Engineer: The target is a sulfurtransferase from Pseudomonadota, with this sequence: MFAMLMGLKSIAPNELHGRIGQGGLTVVDVNARHSWLRARVPGAINLPPDIEAAMLPADQAAPLVFYCSNPLCRKAPQAARKAEKLGYADVRVMSAGITGWVGAHLPVESGEGAG

The starting design is a helical minibinder of 70 residues: SNAADNAEMLFEYRQMLPALQTMSKAEIRDIYDFFKSAFRRYRKKNGGTPEYRIMAPAVEDLLRVMKRKL

Computed backbone of the complex, before any changes:
Amino acid sequence: MFAMLMGLKSIAPNELHGRIGQGGLTVVDVNARHSWLRARVPGAINLPPDIEAAMLPADQAAPLVFYCSNPLCRKAPQAARKAEKLGYADVRVMSAGITGWVGAHLPVESGEGAG
Amino acid sequence: SNAADNAEMLFEYRQMLPALQTMSKAEIRDIYDFFKSAFRRYRKKNGGTPEYRIMAPAVEDLLRVMKRKL
């Protein structure tokens, strides 16, 4: 809902899961580090919500998906809006957050490092 | 599509109400102020569209629920 009110595109958890399997997608978790370590979308990088261009792929055509904890979390819409202002052309929000991802029984990653 | 976007919005709305029950007044105040401002801007841009007419009652109800908890 916040995503749409801000003019942002959204993506549902099951659709995101299918898109991750295709490759070429950058998924950004803007939750606190401890939340990301405990449970994250597979392959998601952890960034603060106040993102900078150096933290993102250099190719501004690269598709980005942002998420945080739940549909009431505004961190992901705010980060996505900043990515659009930085010039990224394909930006979406998984508004359901990690709570919705887990509730859909989708696989998670845990622990440190990229697998 | 607009129909798929509307269905996703209603699903998100239904998830938001239980989430509010676990939040502090300070957290609800922050979300309420942000959401209210975002909705005012959205209405100014999109008032009179079919998408606005479908969404607005749900957003207004959510704002009313938040305000009641403050």
């Amino acid at each position: 809902m916040f995503a749409m009110l801000m003019g942002l595109k959204s993506i549902a958890p099951n659709e995101l899961h299918g898109r991750i399997g295709q490759g070429g997608l950058t998924v950004v978790d803007v939750n606190a580090r401890h939340s990301w370590l405990r449970a994250r979308v597979p392959g998601a990088i952890n960034l603060p919500p106040d993102i900078e261009a150096a933290m993102l792929p250099a190719d501004q055509a690269a598709p980005l998906v942002f998420y945080c904890s739940n549909p009431l979390c505004r961190k992901a819409p705010q980060a996505a809006r900043k990515a659009e202002k930085l010039g990224y052309a394909d930006v979406r929000v998984m508004s359901a957050g990690i709570t919705g991802w887990v509730g859909a029984h989708l696989p998670v990653e845990s622990g440190e490092g990229a697998g | 599509s607009n129909a798929a976007d509307n269905a996703e919005m209603l699903f998100e709305y239904r998830q938001m109400l239980p989430a509010l029950q676990t939040m502090s007044k300070a957290e609800i105040r922050d979300i309420y102020d942000f959401f209210k401002s975002a909705f005012r801007r959205y209405r100014k841009k999109n008032g009179g569209t079919p998408e606005y007419r479908i969404m607005a009652p749900a957003v207004e109800d959510l704002l009313r629920v938040m305000k009641r908890k403050l």

Where on the target does it sit?

Analyst: It covers the largely hydrophobic N-terminal segment and nearby loops and helices, which include polar side chains and an arginine. Every structure and every effect on binding discussed here is predicted by computation, not measured.

Engineer: What does Ala19Leu do in the binder's first helix?

Analyst: It is computed to be favorable, and this design becomes the incumbent. Alanine touches only target Leu72, while leucine also reaches target Asn70. The longer hydrophobic side chain probably covers this loop more fully.

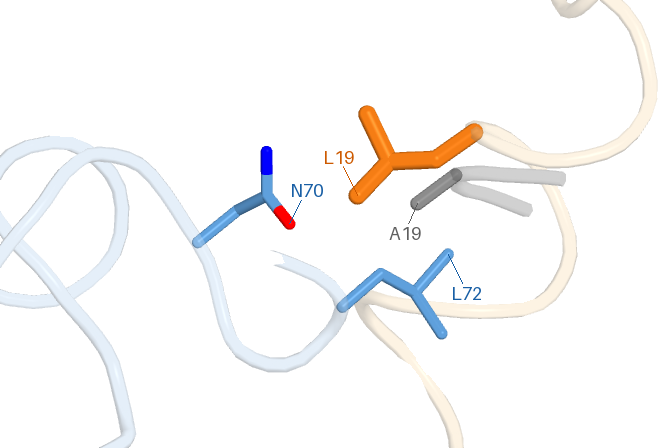
Ala19Leu is shown with the old side chain gray, the new one orange, and target Asn70 and Leu72 blue. These views use one predicted model apiece and draw its polar contacts as dashes; the text follows the consensus of the predictions, so the two can differ.

Engineer: And Met16Gln/Asp30Tyr?

Analyst: That design is far inferior by the score and is dropped. In the incumbent, Met16 lies against target Met1, Pro71 and Leu72, and Asp30 forms a salt bridge with target Arg74. The variant cannot be placed reliably, so blaming the loss of hydrophobicity or charge is only an inference.

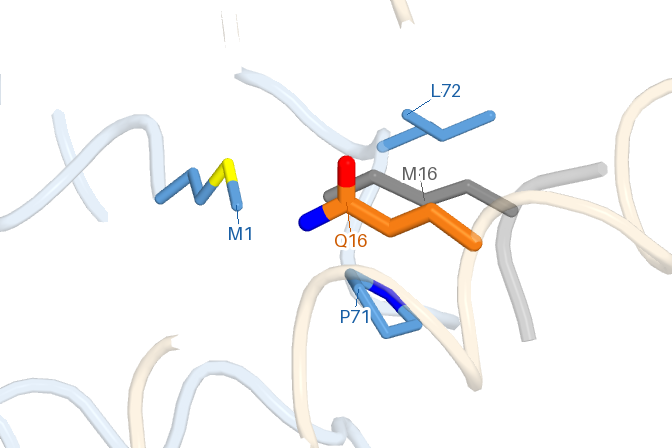
Met16Gln is shown with target Met1, Pro71 and Leu72.

Engineer: How does Glu8Asp/Ala38Val fare?

Analyst: It is predicted to be harmless but no improvement, so the incumbent stays. Shortening binder residue 8 loses its contact with target Ala12, while Val38 keeps target Leu5 and adds Met6. The effects may cancel, or both may be small.

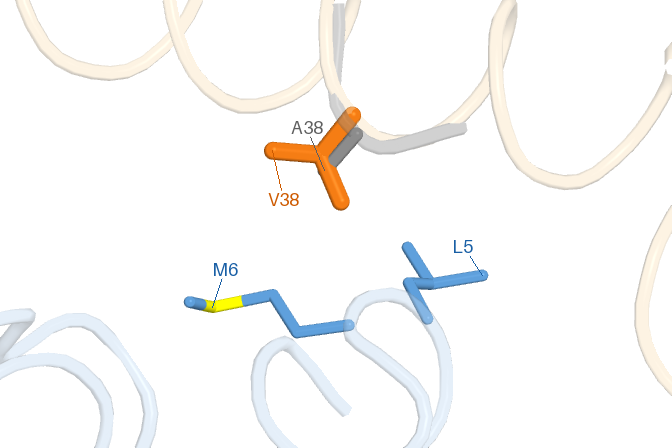
Ala38Val appears beside target Leu5 and Met6.

Engineer: What about Glu8Phe/Glu12Asp?

Analyst: The modelled interaction gets weaker, and neither is kept. Phe8 loses target Ala12 and finds no lasting partner. Asp12 retains the hydrogen bond to the backbone of target Met1, but rests against that methionine instead of Pro71. Either substitution could be responsible.

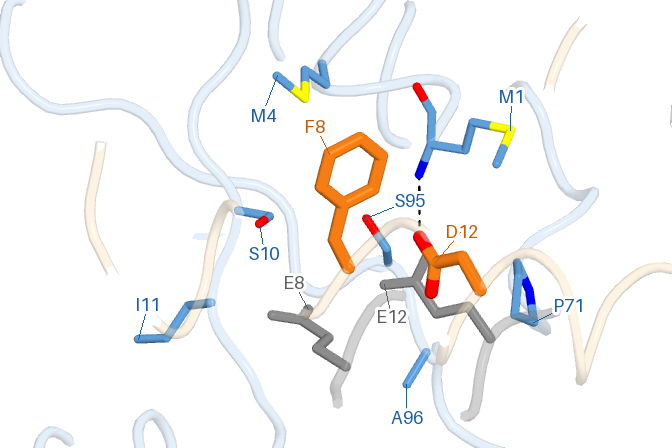
Glu8Phe/Glu12Asp is shown among target Met1, Ser10, Pro71 and Ser95.

Engineer: In the second helix, what comes of Phe35Met?

Analyst: The modelled interaction gets stronger, and Met35 is carried forward. Phenylalanine touches target Met1, Phe2 and Leu5, whereas methionine keeps only Phe2. The contacts do not explain the gain, though a flexible side chain may fit more easily than a rigid ring.

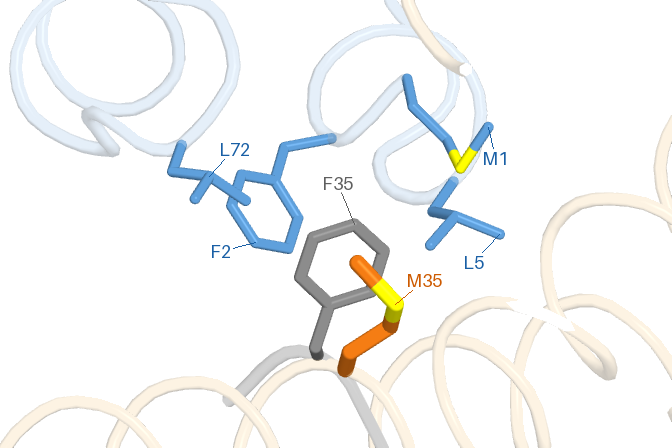
Phe35Met appears with target Met1, Phe2, Leu5 and Leu72.

Engineer: And next door, Phe34Met?

Analyst: It is predicted to be harmful, so Phe34 stays. The ring lies against target Phe2, Met6 and Arg74. Methionine loses Met6, and the salt bridge from binder Asp30 to Arg74 also disappears. Despite new contacts from binder Glu12 and Met35, the design seems to miss a broad ring that helps position the arginine.

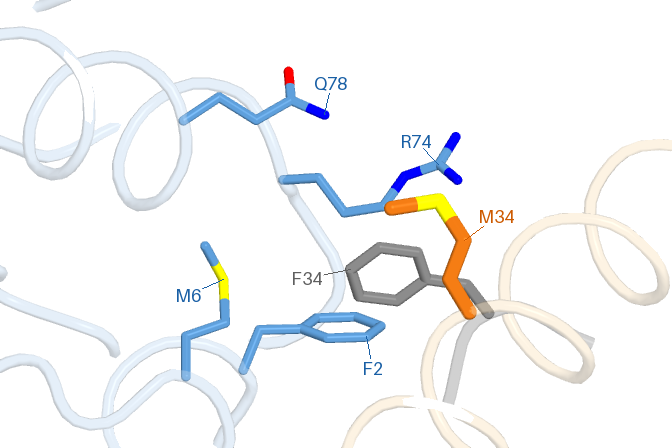
Phe34Met is shown with target Phe2, Met6, Arg74 and Gln78.

Engineer: What happens with Asp5Leu/Ile31Asn?

Analyst: This design is superior by the score and becomes the incumbent. Binder residue 31 trades hydrophobic contact with target Leu72 for a hydrogen bond to Arg74, a natural partner for an amide oxygen. Binder residue 5, previously without a steady partner, now grazes target Met4.

Elsewhere, binder Glu8 gains target Met4 and binder Phe11 gains target Ala96 and Gly100, while binder Leu19 and Leu20 ease away from target Leu72, and binder Tyr42 from target Met4. The binder seems to resettle, and neither substitution can take sole credit.

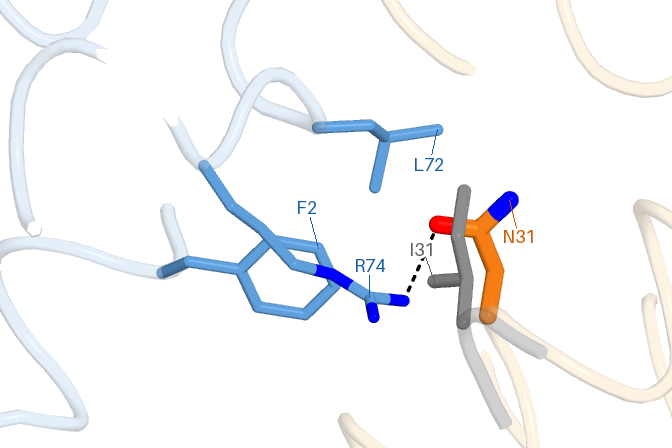
Ile31Asn appears beside target Phe2, Leu72 and Arg74.

Engineer: How about Met16Gln/Asp30Glu?

Analyst: The pair is computed to be unfavorable and is set aside. Gln16 touches the same target residues as methionine, but puts a polar amide among hydrophobic groups. Glu30 keeps the salt bridge to target Arg74 but loses the backbone hydrogen bond. Other contacts shift too, with binder Gln15 losing its hydrogen bond to target Ala96, so the cause is uncertain.

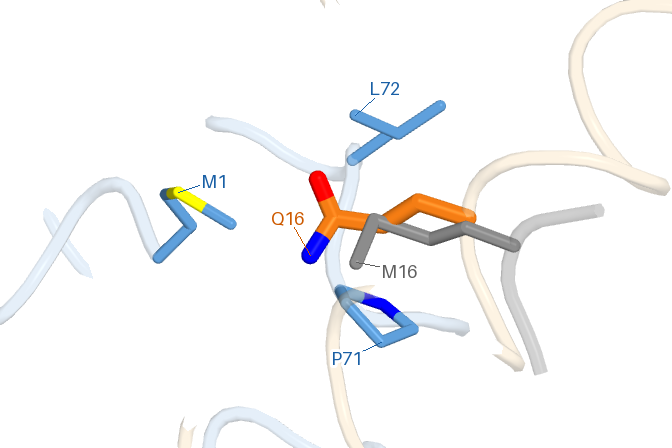
Met16Gln is drawn alongside target Met1, Pro71 and Leu72.

Engineer: What does Asn31Asp do?

Analyst: It is inferior by the score, so Asn31 remains. The hydrogen bond to target Arg74 becomes a salt bridge, which looks attractive. However, binder Asp30 already pairs with that arginine, and an adjacent negative charge may cost more in repulsion and lost hydration than it returns.

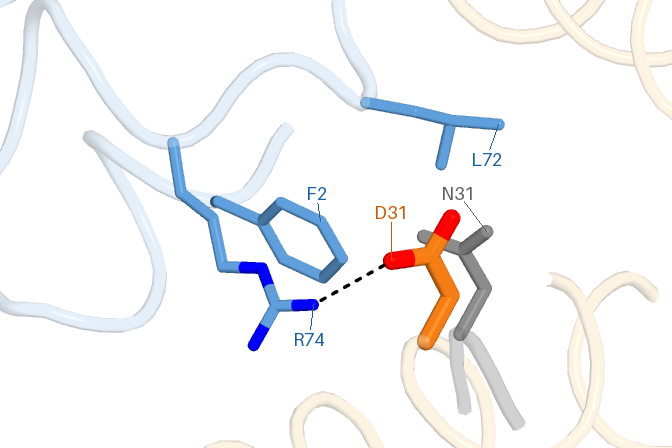
Asn31Asp is shown with target Phe2, Leu72 and Arg74.

Engineer: And Leu19Ala/Leu20Lys?

Analyst: The modelled interaction gets much weaker, and both leucines stay. Ala19 only brushes target Asn70, where leucine sits snugly, and Lys20 is as marginal against target Leu72 as its predecessor. Binder Glu8 also loses target Met4, and binder Gln15 loses target Ala96. Undoing Ala19Leu probably contributes, but the lysine's share is unknown.

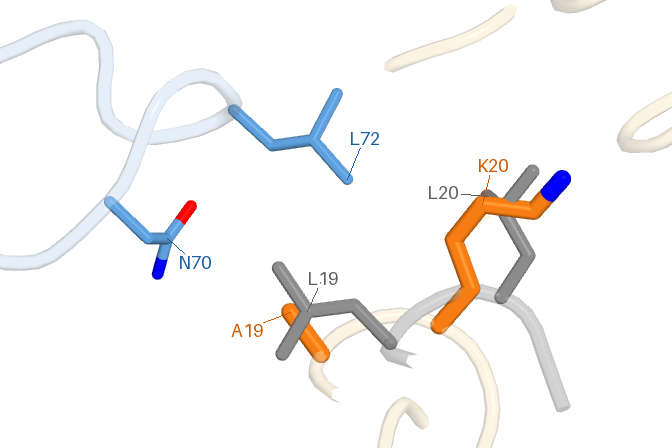
Leu19Ala/Leu20Lys appears with target Asn70 and Leu72.

Engineer: What is the result of Met35Val?

Analyst: It is predicted to be harmful and is not kept. Both side chains touch target Phe2, but amid gains and losses elsewhere, binder Glu12 loses its hydrogen bond to target Ser95. Since methionine outranks both phenylalanine and valine, this position may prefer a long, unbranched side chain.

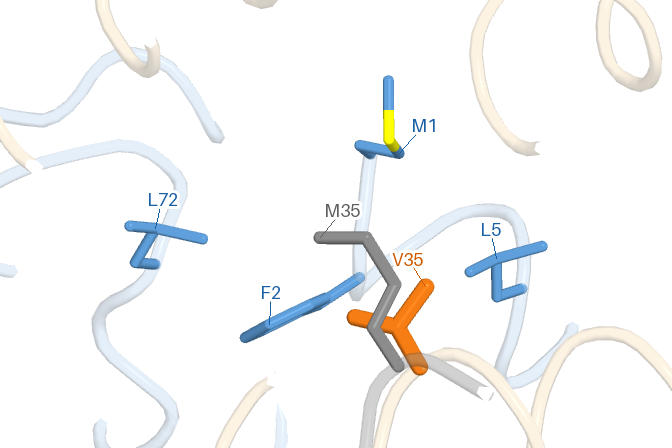
Met35Val is shown near target Met1, Phe2, Leu5 and Leu72.

Engineer: How does Phe39Asp fare?

Analyst: It is predicted to be helpful and joins the incumbent. Either residue merely skims target Leu5. Binder Leu19 regains target Leu72, while binder Ala38 loses target Leu5. These contacts offer no clear explanation, though a position at the rim may suit a well-hydrated side chain.

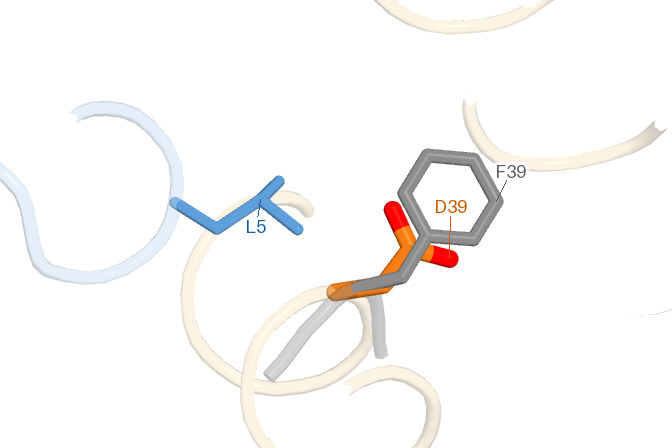
Phe39Asp appears beside target Leu5.

Engineer: What about Glu12Thr/Ala58Tyr?

Analyst: The modelled interaction gets stronger, and both are carried forward. Thr12 gives up glutamate's hydrogen bonds to target Met1 and Ser95, but stays against Pro71 and Ser95 and adds Ala96. A compact, uncharged residue may be easier to bury there. In the binder's third helix, residue 58 only grazes target Met1 before and after, but its contribution cannot be separated.

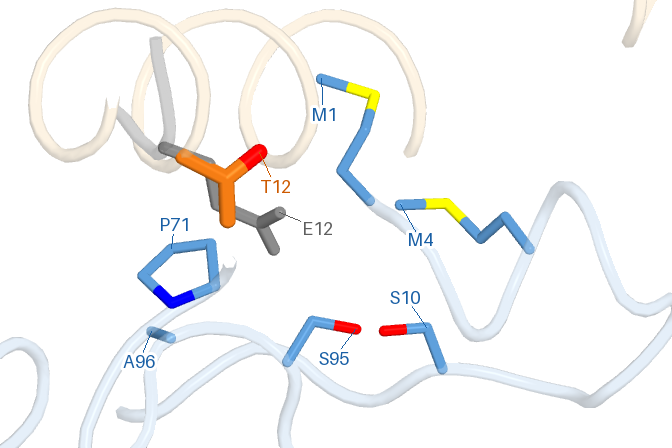
Glu12Thr is shown among target Met1, Pro71, Ser95 and Ala96.

Engineer: And Asn31Leu/Asp39Phe?

Analyst: The pair is computed to be strongly unfavorable, so the incumbent stands. Leu31 meets target Phe2 and Leu72 but cannot hydrogen bond to Arg74 through its side chain, and Phe39 rests on target Leu5. The lost hydrogen bond and the reversal of Phe39Asp may both matter more than the added hydrophobic contact.

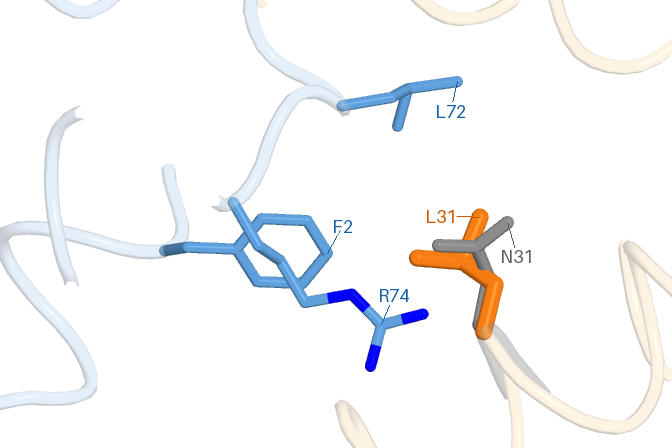
Asn31Leu appears with target Phe2, Leu72 and Arg74.

Engineer: What does Leu20Trp do?

Analyst: That design is inferior by the score, and Leu20 stays. Tryptophan makes fuller contact with target Leu72 than leucine does, so the contacts do not account for the loss. The bulky ring may be awkward to accommodate.

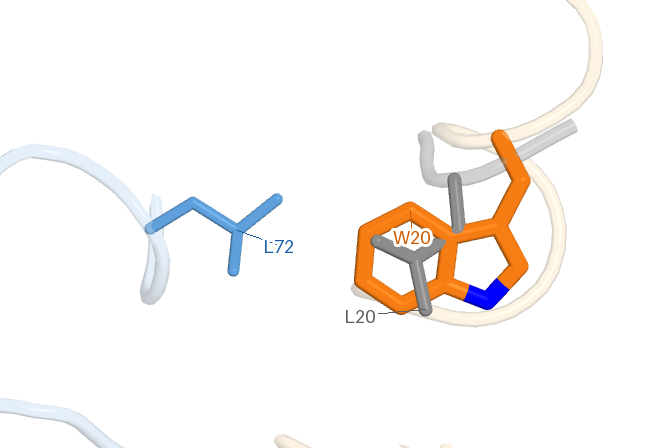
Leu20Trp is shown beside target Leu72.

Engineer: How about Thr12Tyr?

Analyst: It is predicted to be very harmful and is discarded. Tyrosine keeps threonine's partners and adds target Met1 and Met4. Yet binder Glu8 loses its hydrogen bond to target Ser10 and its contact with target Ala12, and binder Met55 loses target Leu5. The large ring probably wedges the neighboring surfaces apart.

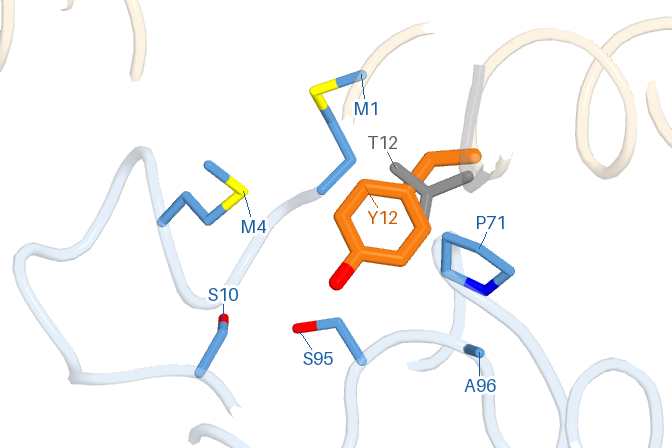
Thr12Tyr appears among target Met1, Met4, Ser10, Pro71, Ser95 and Ala96.

Engineer: What happens with Met9Leu/Gln15Ile?

Analyst: The modelled interaction is essentially unchanged, so the incumbent is retained. Leu9 touches target Met1 and Met4 just as methionine does. Ile15 keeps target Pro71 but loses glutamine's hydrogen bonds to target Thr99 and the Ala96 backbone. Those bonds may add little, or Leu9 may compensate.

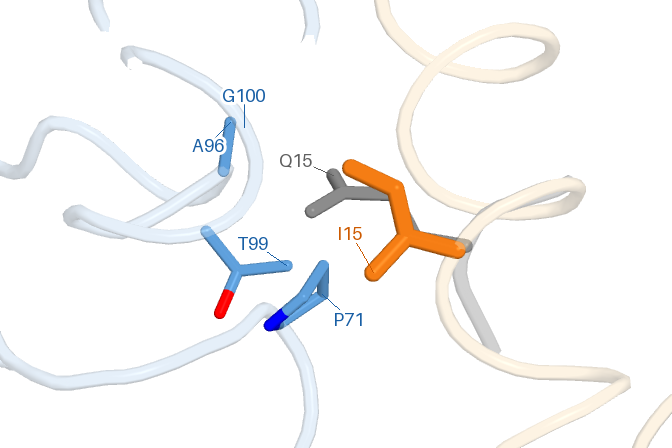
Gln15Ile is shown with target Pro71, Ala96, Thr99 and Gly100.

Engineer: Which design is best overall?

Analyst: The one carrying Asp5Leu/Glu12Thr/Ala19Leu/Ile31Asn/Phe35Met/Phe39Asp/Ala58Tyr. It is far superior to the start by the score, and its interface is predicted with confidence. Its sequence is: SNAALNAEMLFTYRQMLPLLQTMSKAEIRDNYDFMKSADRRYRKKNGGTPEYRIMAPYVEDLLRVMKRKL

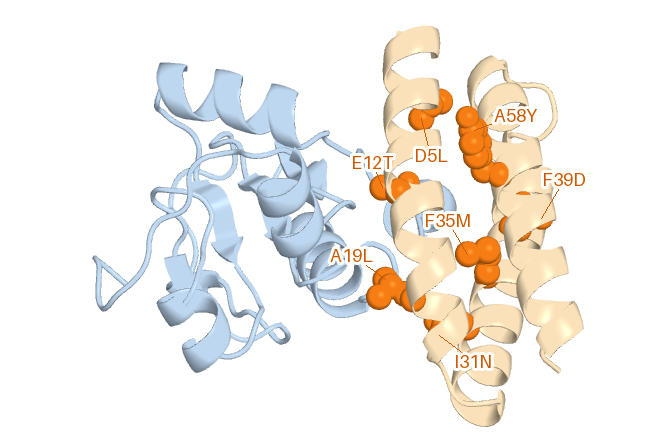
The final complex shows the target in pale blue and the binder in pale orange, with side chains that differ from the start as orange spheres.

Engineer: So what does this target want from a binder?

Analyst: The predictions favor well-fitted hydrophobic cover for its N-terminal segment and the loop around Leu72. That means leucine at binder position 19 against target Asn70 and Leu72, an aromatic ring at 34 against target Phe2, Met6 and Arg74, and flexible methionine at 35 against target Phe2. Binder Met16 spans both regions and seems worth keeping, though it is only replaced in pairs. Binder Met9, Tyr42, Met55, Val59 and Leu62 complete the cover.

Around target Arg74, they favor binder Asp30 for the salt bridge and neutral Asn31 for a hydrogen bond. The best design also has compact threonine at 12, against target Pro71, Ser95 and Ala96, and aspartate at the peripheral position 39.

They disfavor large rings at binder positions 12 and 20, valine at 35, phenylalanine at 39 and a second negative charge at 31. Extra contact alone does not ensure stronger predicted binding here, so judge each side chain by what happens to its neighbors as well.